Changing a minibinder against an SRPBCC domain-containing protein

The target was an SRPBCC domain-containing protein from Chloroflexota.

Target sequence: MLREGASMKELRTEIEIQATPDKVWQVLTSLDKYPEWNPFIHHAVGKAKVGEKVDITFKSGSKEMTLHCTVVKVEPNKELRWKYHIALPILFSGEHSFIIEQVEGNKIRFIDREIFNGLLVSSQARDIDTNSKQGFEAMDKALKIQAELN

Starting binder: MSEDERIFEEMIQLAVMFAEAGGFDEEEVKEILEEFKEAFKKGVPIEKIGIKLVKRAEKLLAKYEERKLEEEQ

Co-folded model of the target and the binder:
């Protein structure tokens, strides 16, 4: 018997945003505006509605890659979640959560979290801890800047 | 483009992402990618190519980690 199970890995980043949950939610769910502000997800095509498809294009190293996501959770002002796989589901899949937790009336904590699953996840662990983490952090900072604008 | 062709292209993209992140030997990676492309052209089922990808990725990772340990000695 070989070790056959798919690997699982979590990537999680956080940032405080001085804005209301509604404002952050509006920026986050305006998928068509992502090219204007999001340095990690260059394009997002689709609707933020459970069961809908969203195609996101993100930068990985020197190349762009498109993920075909399905929205699995929409909790207004609280959480947007989508999932995808690359090639075959058993090889590599991801479930990405964007979570808004209100701290005060005009301050929230934004949690950018992904669970990766698949047979290739352990071989991608260094990339996840470097390139993916840097991308998450860049998006988090850009979302903060965008949501704090008036 | 057929569904199998799209899945195969995504497998190649995964392999490229893996190689870039790991700093693996570019010539060895190119040889592996060409092997997979030829298998796909010959009609090898996409699932079998996927299993080979996992095994090759595991071998490359193990080789890379062994080399890293030697460099730290």
């Amino acid at each position: 018997m070989l070790r056959e199970g798919a690997s699982m890995k979590e990537l999680r980043t956080e940032i405080e945003i001085q804005a209301t949950p509604d404002k952050v939610w509006q920026v986050l769910t305006s998928l068509d505006k992502y090219p204007e502000w999001n340095p990690f997800i260059h394009h997002a095509v689709g609707k933020a509605k459970v069961g809908e498809k969203v195609d996101i294009t993100f930068k990985s190293g020197s190349k762009e890659m498109t993920l075909h996501c399905t929205v699995v959770k929409v909790e207004p002002n609280k959480e947007l979640r989508w999932k995808y796989h690359i090639a075959l589901p058993i090889l590599f899949s991801g479930e990405h959560s964007f979570i808004i937790e209100q701290v005060e009336g005009n301050k929230i904590r934004f949690i950018d979290r992904e669970i990766f699953n698949g047979l290739l996840v352990s071989s991608q662990a260094r990339d996840i801890d470097t390139n993916s983490k840097q991308g998450f952090e860049a998006m988090d900072k850009a979302l903060k800047i965008q949501a704090e604008l008036n | 483009m057929s569904e199998d062709e799209r899945i195969f292209e995504e497998m190649i993209q995964l392999a490229v992402m893996f190689a870039e992140a790991g700093g693996f030997d570019e010539e060895e990676v190119k040889e592996i990618l060409e092997e997979f492309k030829e298998a796909f052209k010959k009609g090898v089922p996409i699932e079998k190519i996927g299993i080979k990808l996992v095994k090759r990725a595991e071998k490359l990772l193990a080789k890379y980690e062994e080399r890293k340990l030697e460099e730290e000695q």

All structures and effects on binding here were predicted by computer, not measured.

The first variant, E10G with A57F, was strongly disfavored by the calculation. E10, in binder helix 1, had hydrogen-bonded to the backbone of target loop residue A87, while A57 in helix 3 had grazed target L120 and S123. The variant could not be placed reliably. Either losing the hydrogen bond or crowding in a ring could have been responsible.

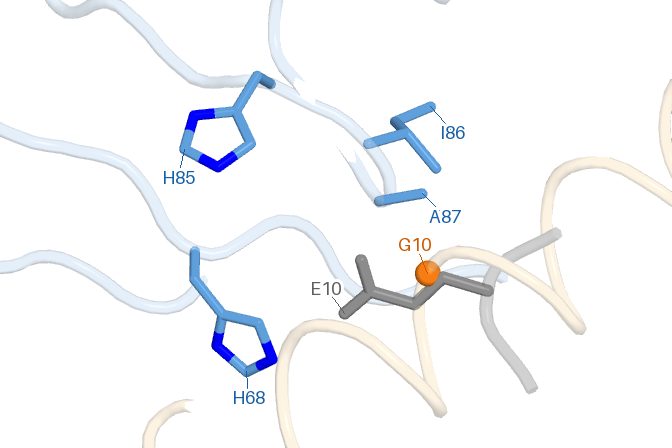
E10G near target I86 and A87, with the old side chain gray, the new one orange and target residues blue. These views use one predicted model apiece and draw its polar contacts as dashes; the text goes by what most predictions agree on, which may be fewer bonds.

A21H with V54F was predicted to destabilize the complex severely. Binder A21, in helix 1, had rested against target D127, and V54, in helix 3, against target L119 and L120. Both side chains grew, suggesting crowding, but with no trustworthy binding geometry neither could be singled out.

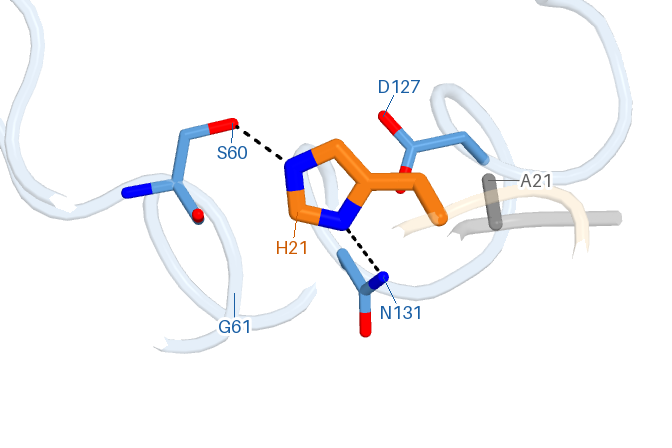
A21H with target S60, D127 and N131.

L14I with E47K was far inferior by the score. In helix 1, L14 had nestled against target I86 and F92, while E47 in helix 3 had only brushed L88. The model found no convincing arrangement. Isoleucine's branch near the backbone may have fitted poorly, though the charge reversal could also have mattered.

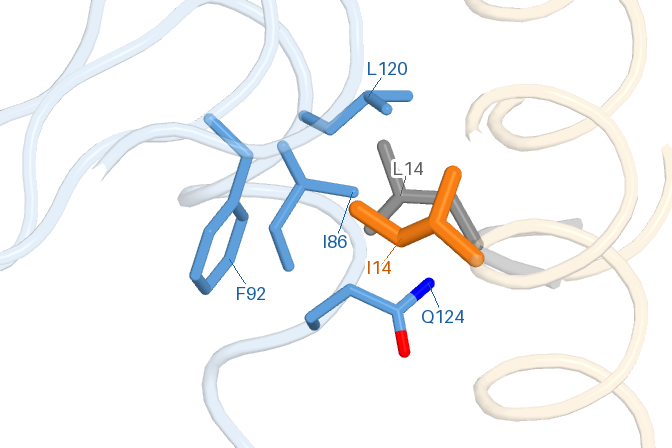
L14I with target I86, F92, L120 and Q124.

L14R with L61R was expected to be a much weaker binder. It brought positive charge to the hydrophobic site of binder L14 and to helix 3, where L61 had lightly touched target S123. No dependable complex emerged. Burying arginine beside target I86 and F92 was a plausible cost, although it was not tested alone.

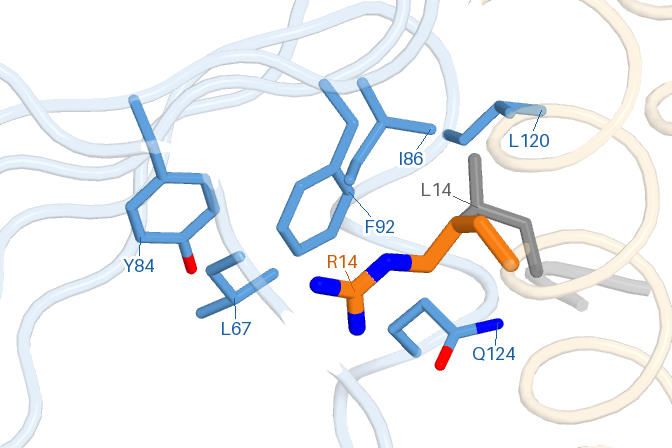
L14R with target Y84, I86, F92 and L120.

M11E with A21Y was computed to be highly unfavorable, and its placement was uncertain. M11, in binder helix 1, had lain against target A87, L88 and L91, a greasy stretch ill suited to glutamate. Tyrosine also added considerable bulk where alanine had met target D127, so either change might have done the damage.

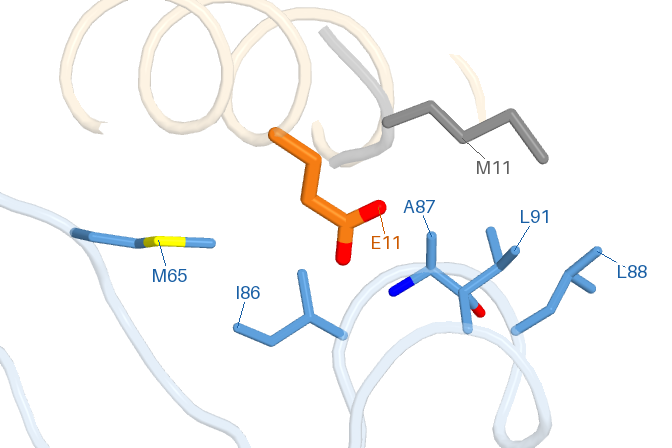
M11E, overlaid on the earlier design's pose, with target A87, L88 and L91.

E10Q alone was strongly disfavored by the calculation. Glutamine nearly matches glutamate in shape, yet the model no longer settled on a binding mode. This suggested that the binder needed the charged carboxylate, perhaps as a better hydrogen-bond acceptor for the backbone of target A87.

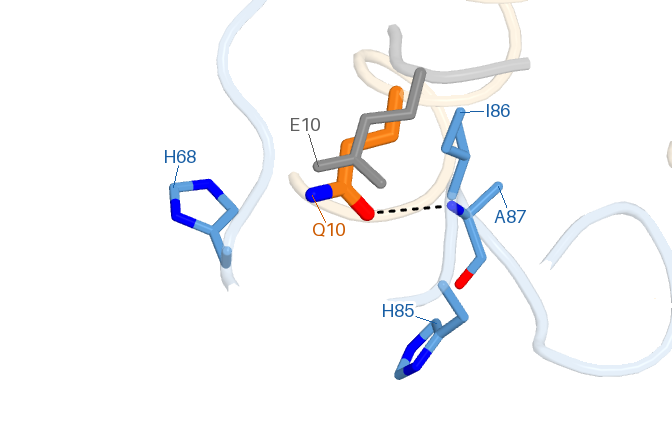
E10Q with target H68, H85, I86 and A87.

A21N with L61A was predicted to stabilize the complex. Where alanine had simply leaned on target D127, asparagine added hydrogen bonds to D127 and S60. The smaller A61 sat more closely against target S123, and nearby contacts rearranged, with binder M17 reaching target F58 and S60. Polar pairing and a closer fit may both have helped. This variant became the baseline.

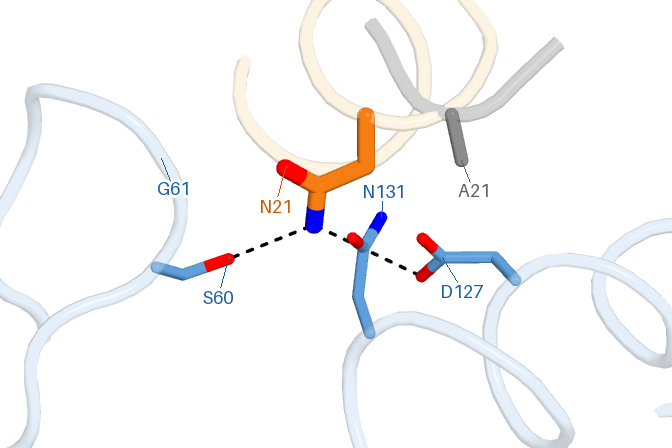
A21N with target S60, D127 and N131.

A57T with E65S was inferior to the new baseline by the score. Threonine pressed against target L120, which alanine had only skimmed, but serine gave up the salt bridge between E65, in binder helix 3, and target R126. Binder M17 also left target F58. The lost charge pair may have outweighed the added packing.

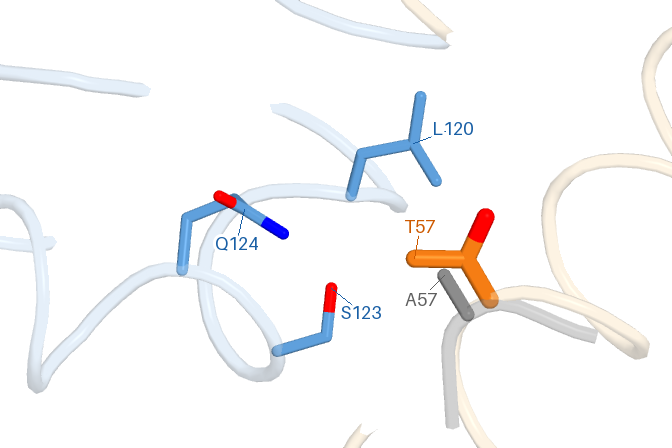
A57T with target L120, S123 and Q124.

F18W with V54L was computed to be very unfavorable. F18, in binder helix 1, had fitted against target F92, L120 and Q124, and V54 had shared L120 with it. Enlarging both may have overfilled this area, though the prediction gave no reliable structure in which to check.

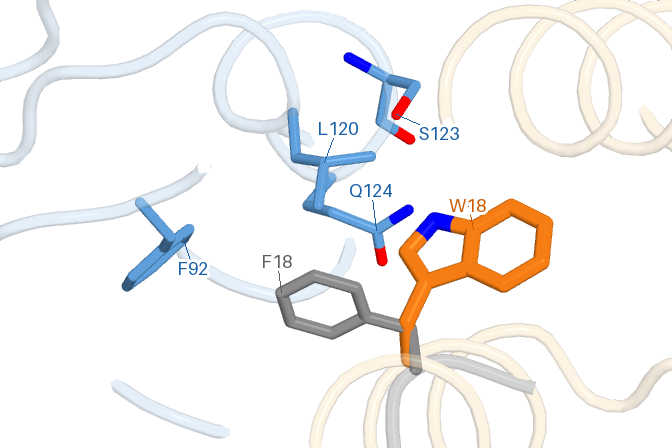
F18W, overlaid on the earlier design's pose, with target F92, L120 and Q124.

F18I was favored by the calculation. Isoleucine kept the contacts with target L120 and Q124 but let go of F92. Binder M11 gained contact with target A87, while M17 lost F58 and N21 lost its hydrogen bond to S60. The contacts did not readily explain the gain, though a smaller side chain may have seated more easily against the target helix. F18I joined A21N and L61A in the baseline.

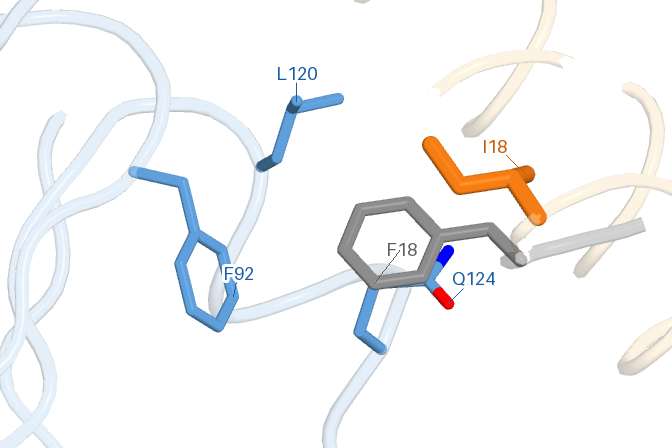
F18I with target F92, L120 and Q124.

E10K with M11F was expected to bind far more weakly. Both binder residues had touched target A87, and the altered pair yielded no credible complex. Lysine cannot accept a hydrogen bond as glutamate does, which fitted the E10Q result, but the phenylalanine may have contributed too.

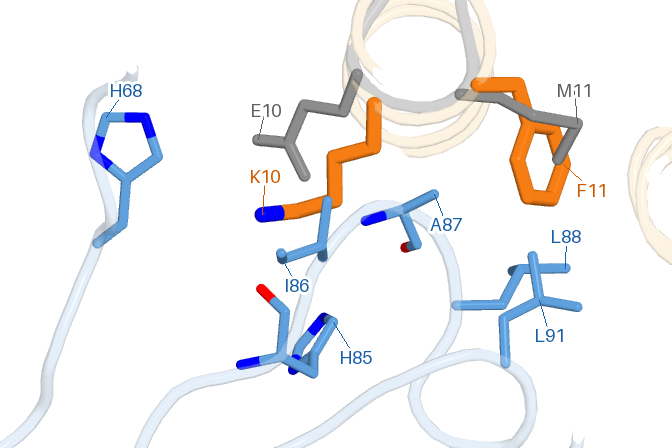
E10K and M11F, overlaid on the earlier design's pose, with target A87, L88 and L91.

G22F with I46V was about level with the baseline by the score. G22, in binder helix 1, had made no lasting contact, and phenylalanine only grazed target S123 and Q124. In helix 3, valine loosened the contact I46 had made with target L88. Neither change was kept.

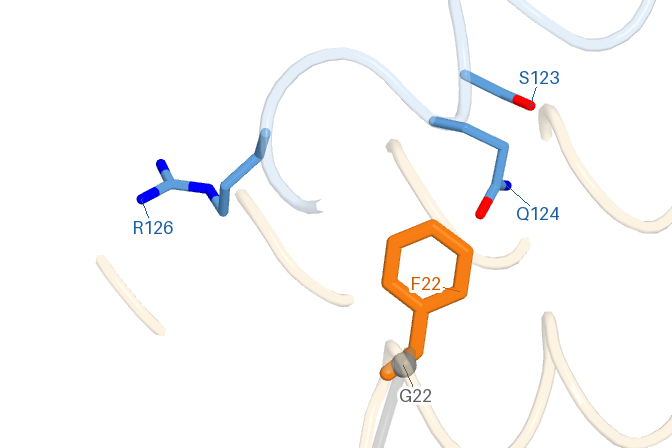
G22F with target S123, Q124 and R126.

N21H was computed to be roughly neutral and was not adopted. Histidine preserved the hydrogen bond to target D127 and lay against S60, while binder V16 lost touch with target K63. Since histidine was tolerated here, V54F became the likelier culprit in the earlier pairing, although the baseline had since changed.

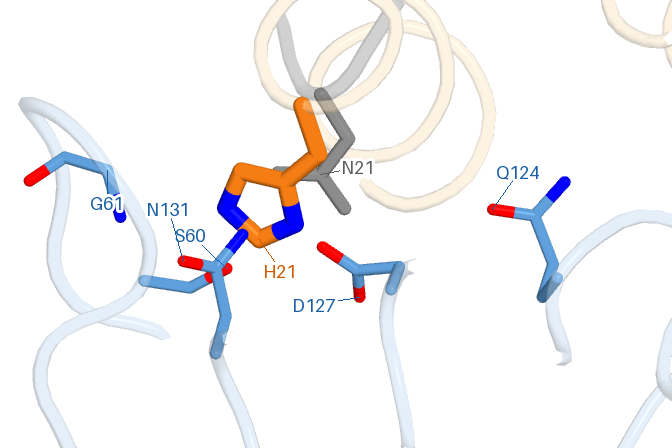
N21H with target S60, Q124 and D127.

I46V on its own was predicted to leave the stability of the complex about the same. The shorter side chain again scarcely reached target L88, suggesting that this contact counted for little. The baseline retained isoleucine.

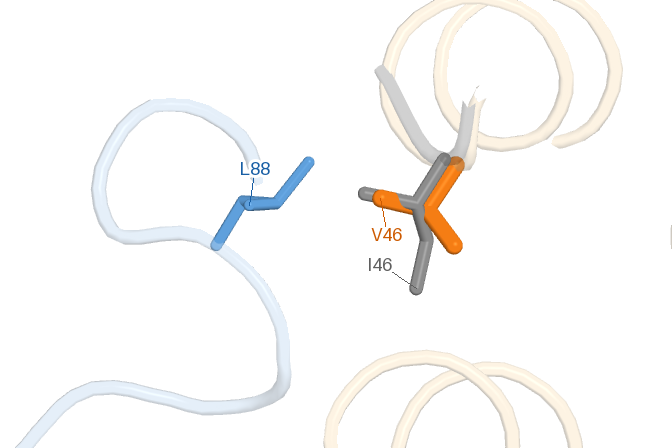
I46V with target L88.

Q13M with K37R was neither favored nor disfavored by the calculation. Methionine in binder helix 1 reached target M65, which glutamine had not held in the baseline. Position 37, in helix 2, had no persistent target contact with either side chain. The extra hydrophobic contact brought no evident benefit, and both changes were dropped.

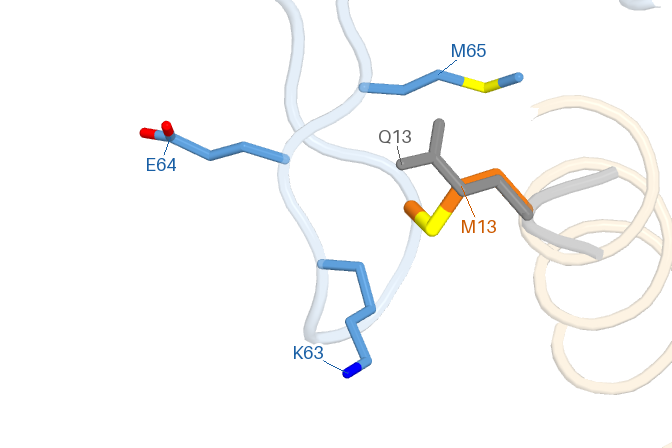
Q13M with target K63, E64 and M65.

I18V was expected to bind about as well as the baseline. Valine made only slight contact with target L120 and Q124, but binder M11 and L14 picked up target L91, and L14 regained F92. These gains may have offset the looser fit. Isoleucine stayed.

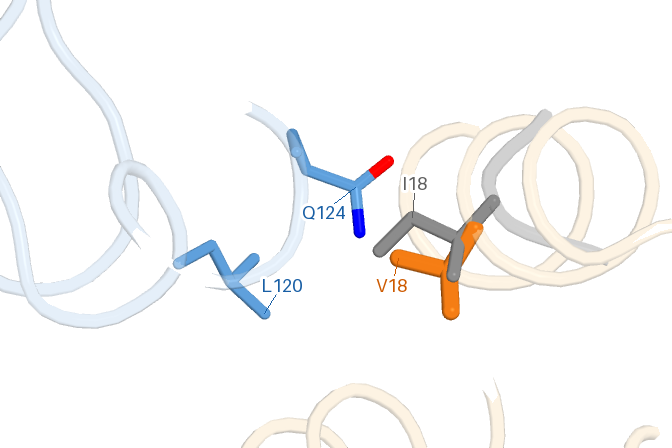
I18V with target L120 and Q124.

I51E was predicted to destabilize the complex greatly. I51, in binder helix 3, had only brushed target L119, and glutamate made no consistent contact. Yet the binder shifted, separating its I7 from target L88 and its I18 from Q124, and breaking the hydrogen bond from N21 to target D127. So small a direct contact hardly explained this; the charge may have disturbed hydrophobic packing that positioned the helices.

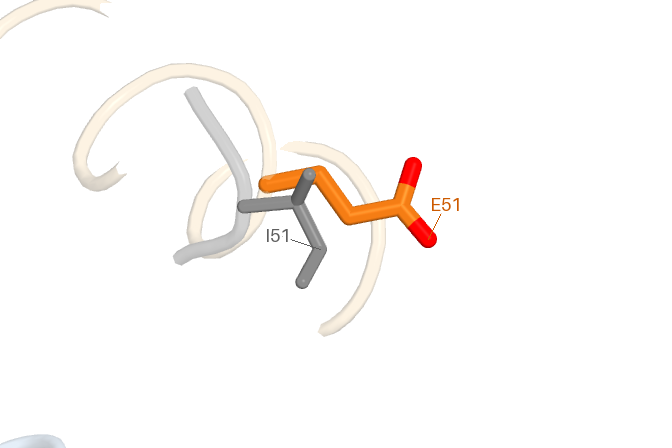
I51E, with the old binder overlaid on the new pose and no target residue close enough to draw.

The best design carried F18I, A21N and L61A. It was far superior to the start by the score, and its interface was predicted with confidence.

Final binder: MSEDERIFEEMIQLAVMIAENGGFDEEEVKEILEEFKEAFKKGVPIEKIGIKLVKRAEKLAAKYEERKLEEEQ

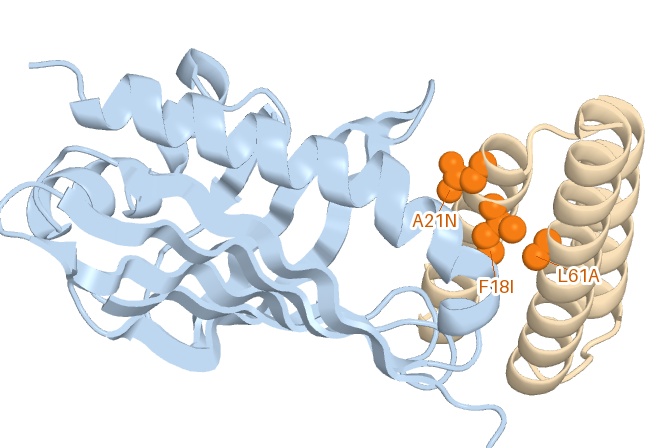
The whole final complex, with the target pale blue, the binder pale orange and side chains that differ from the start as orange spheres.

For this target, the predictions favored a hydrophobic face of modest side chains, with a few well-placed polar groups. Binder I7, M11 and L14 covered the target loop from I86 to L88, M17 met target M65, and I18, L53 and V54 gathered around target L120. At binder position 18, isoleucine or valine suited better than phenylalanine.

Among the polar positions, the predictions favored glutamate at binder position 10, facing the backbone of target A87, where even glutamine was costly. At position 21, asparagine or histidine could hydrogen-bond to target D127. The asparagine arrived together with alanine at 61, against target S123, so the two shared the credit.

The clearest things to avoid were removing the carboxylate of binder E10 and putting glutamate at position 51. Charge at 11 or 14, extra bulk at 54 and loss of E65 also looked unfavorable, though each was tested only alongside another change. Added hydrophobic bulk at 13 or 22 offered no apparent predicted gain.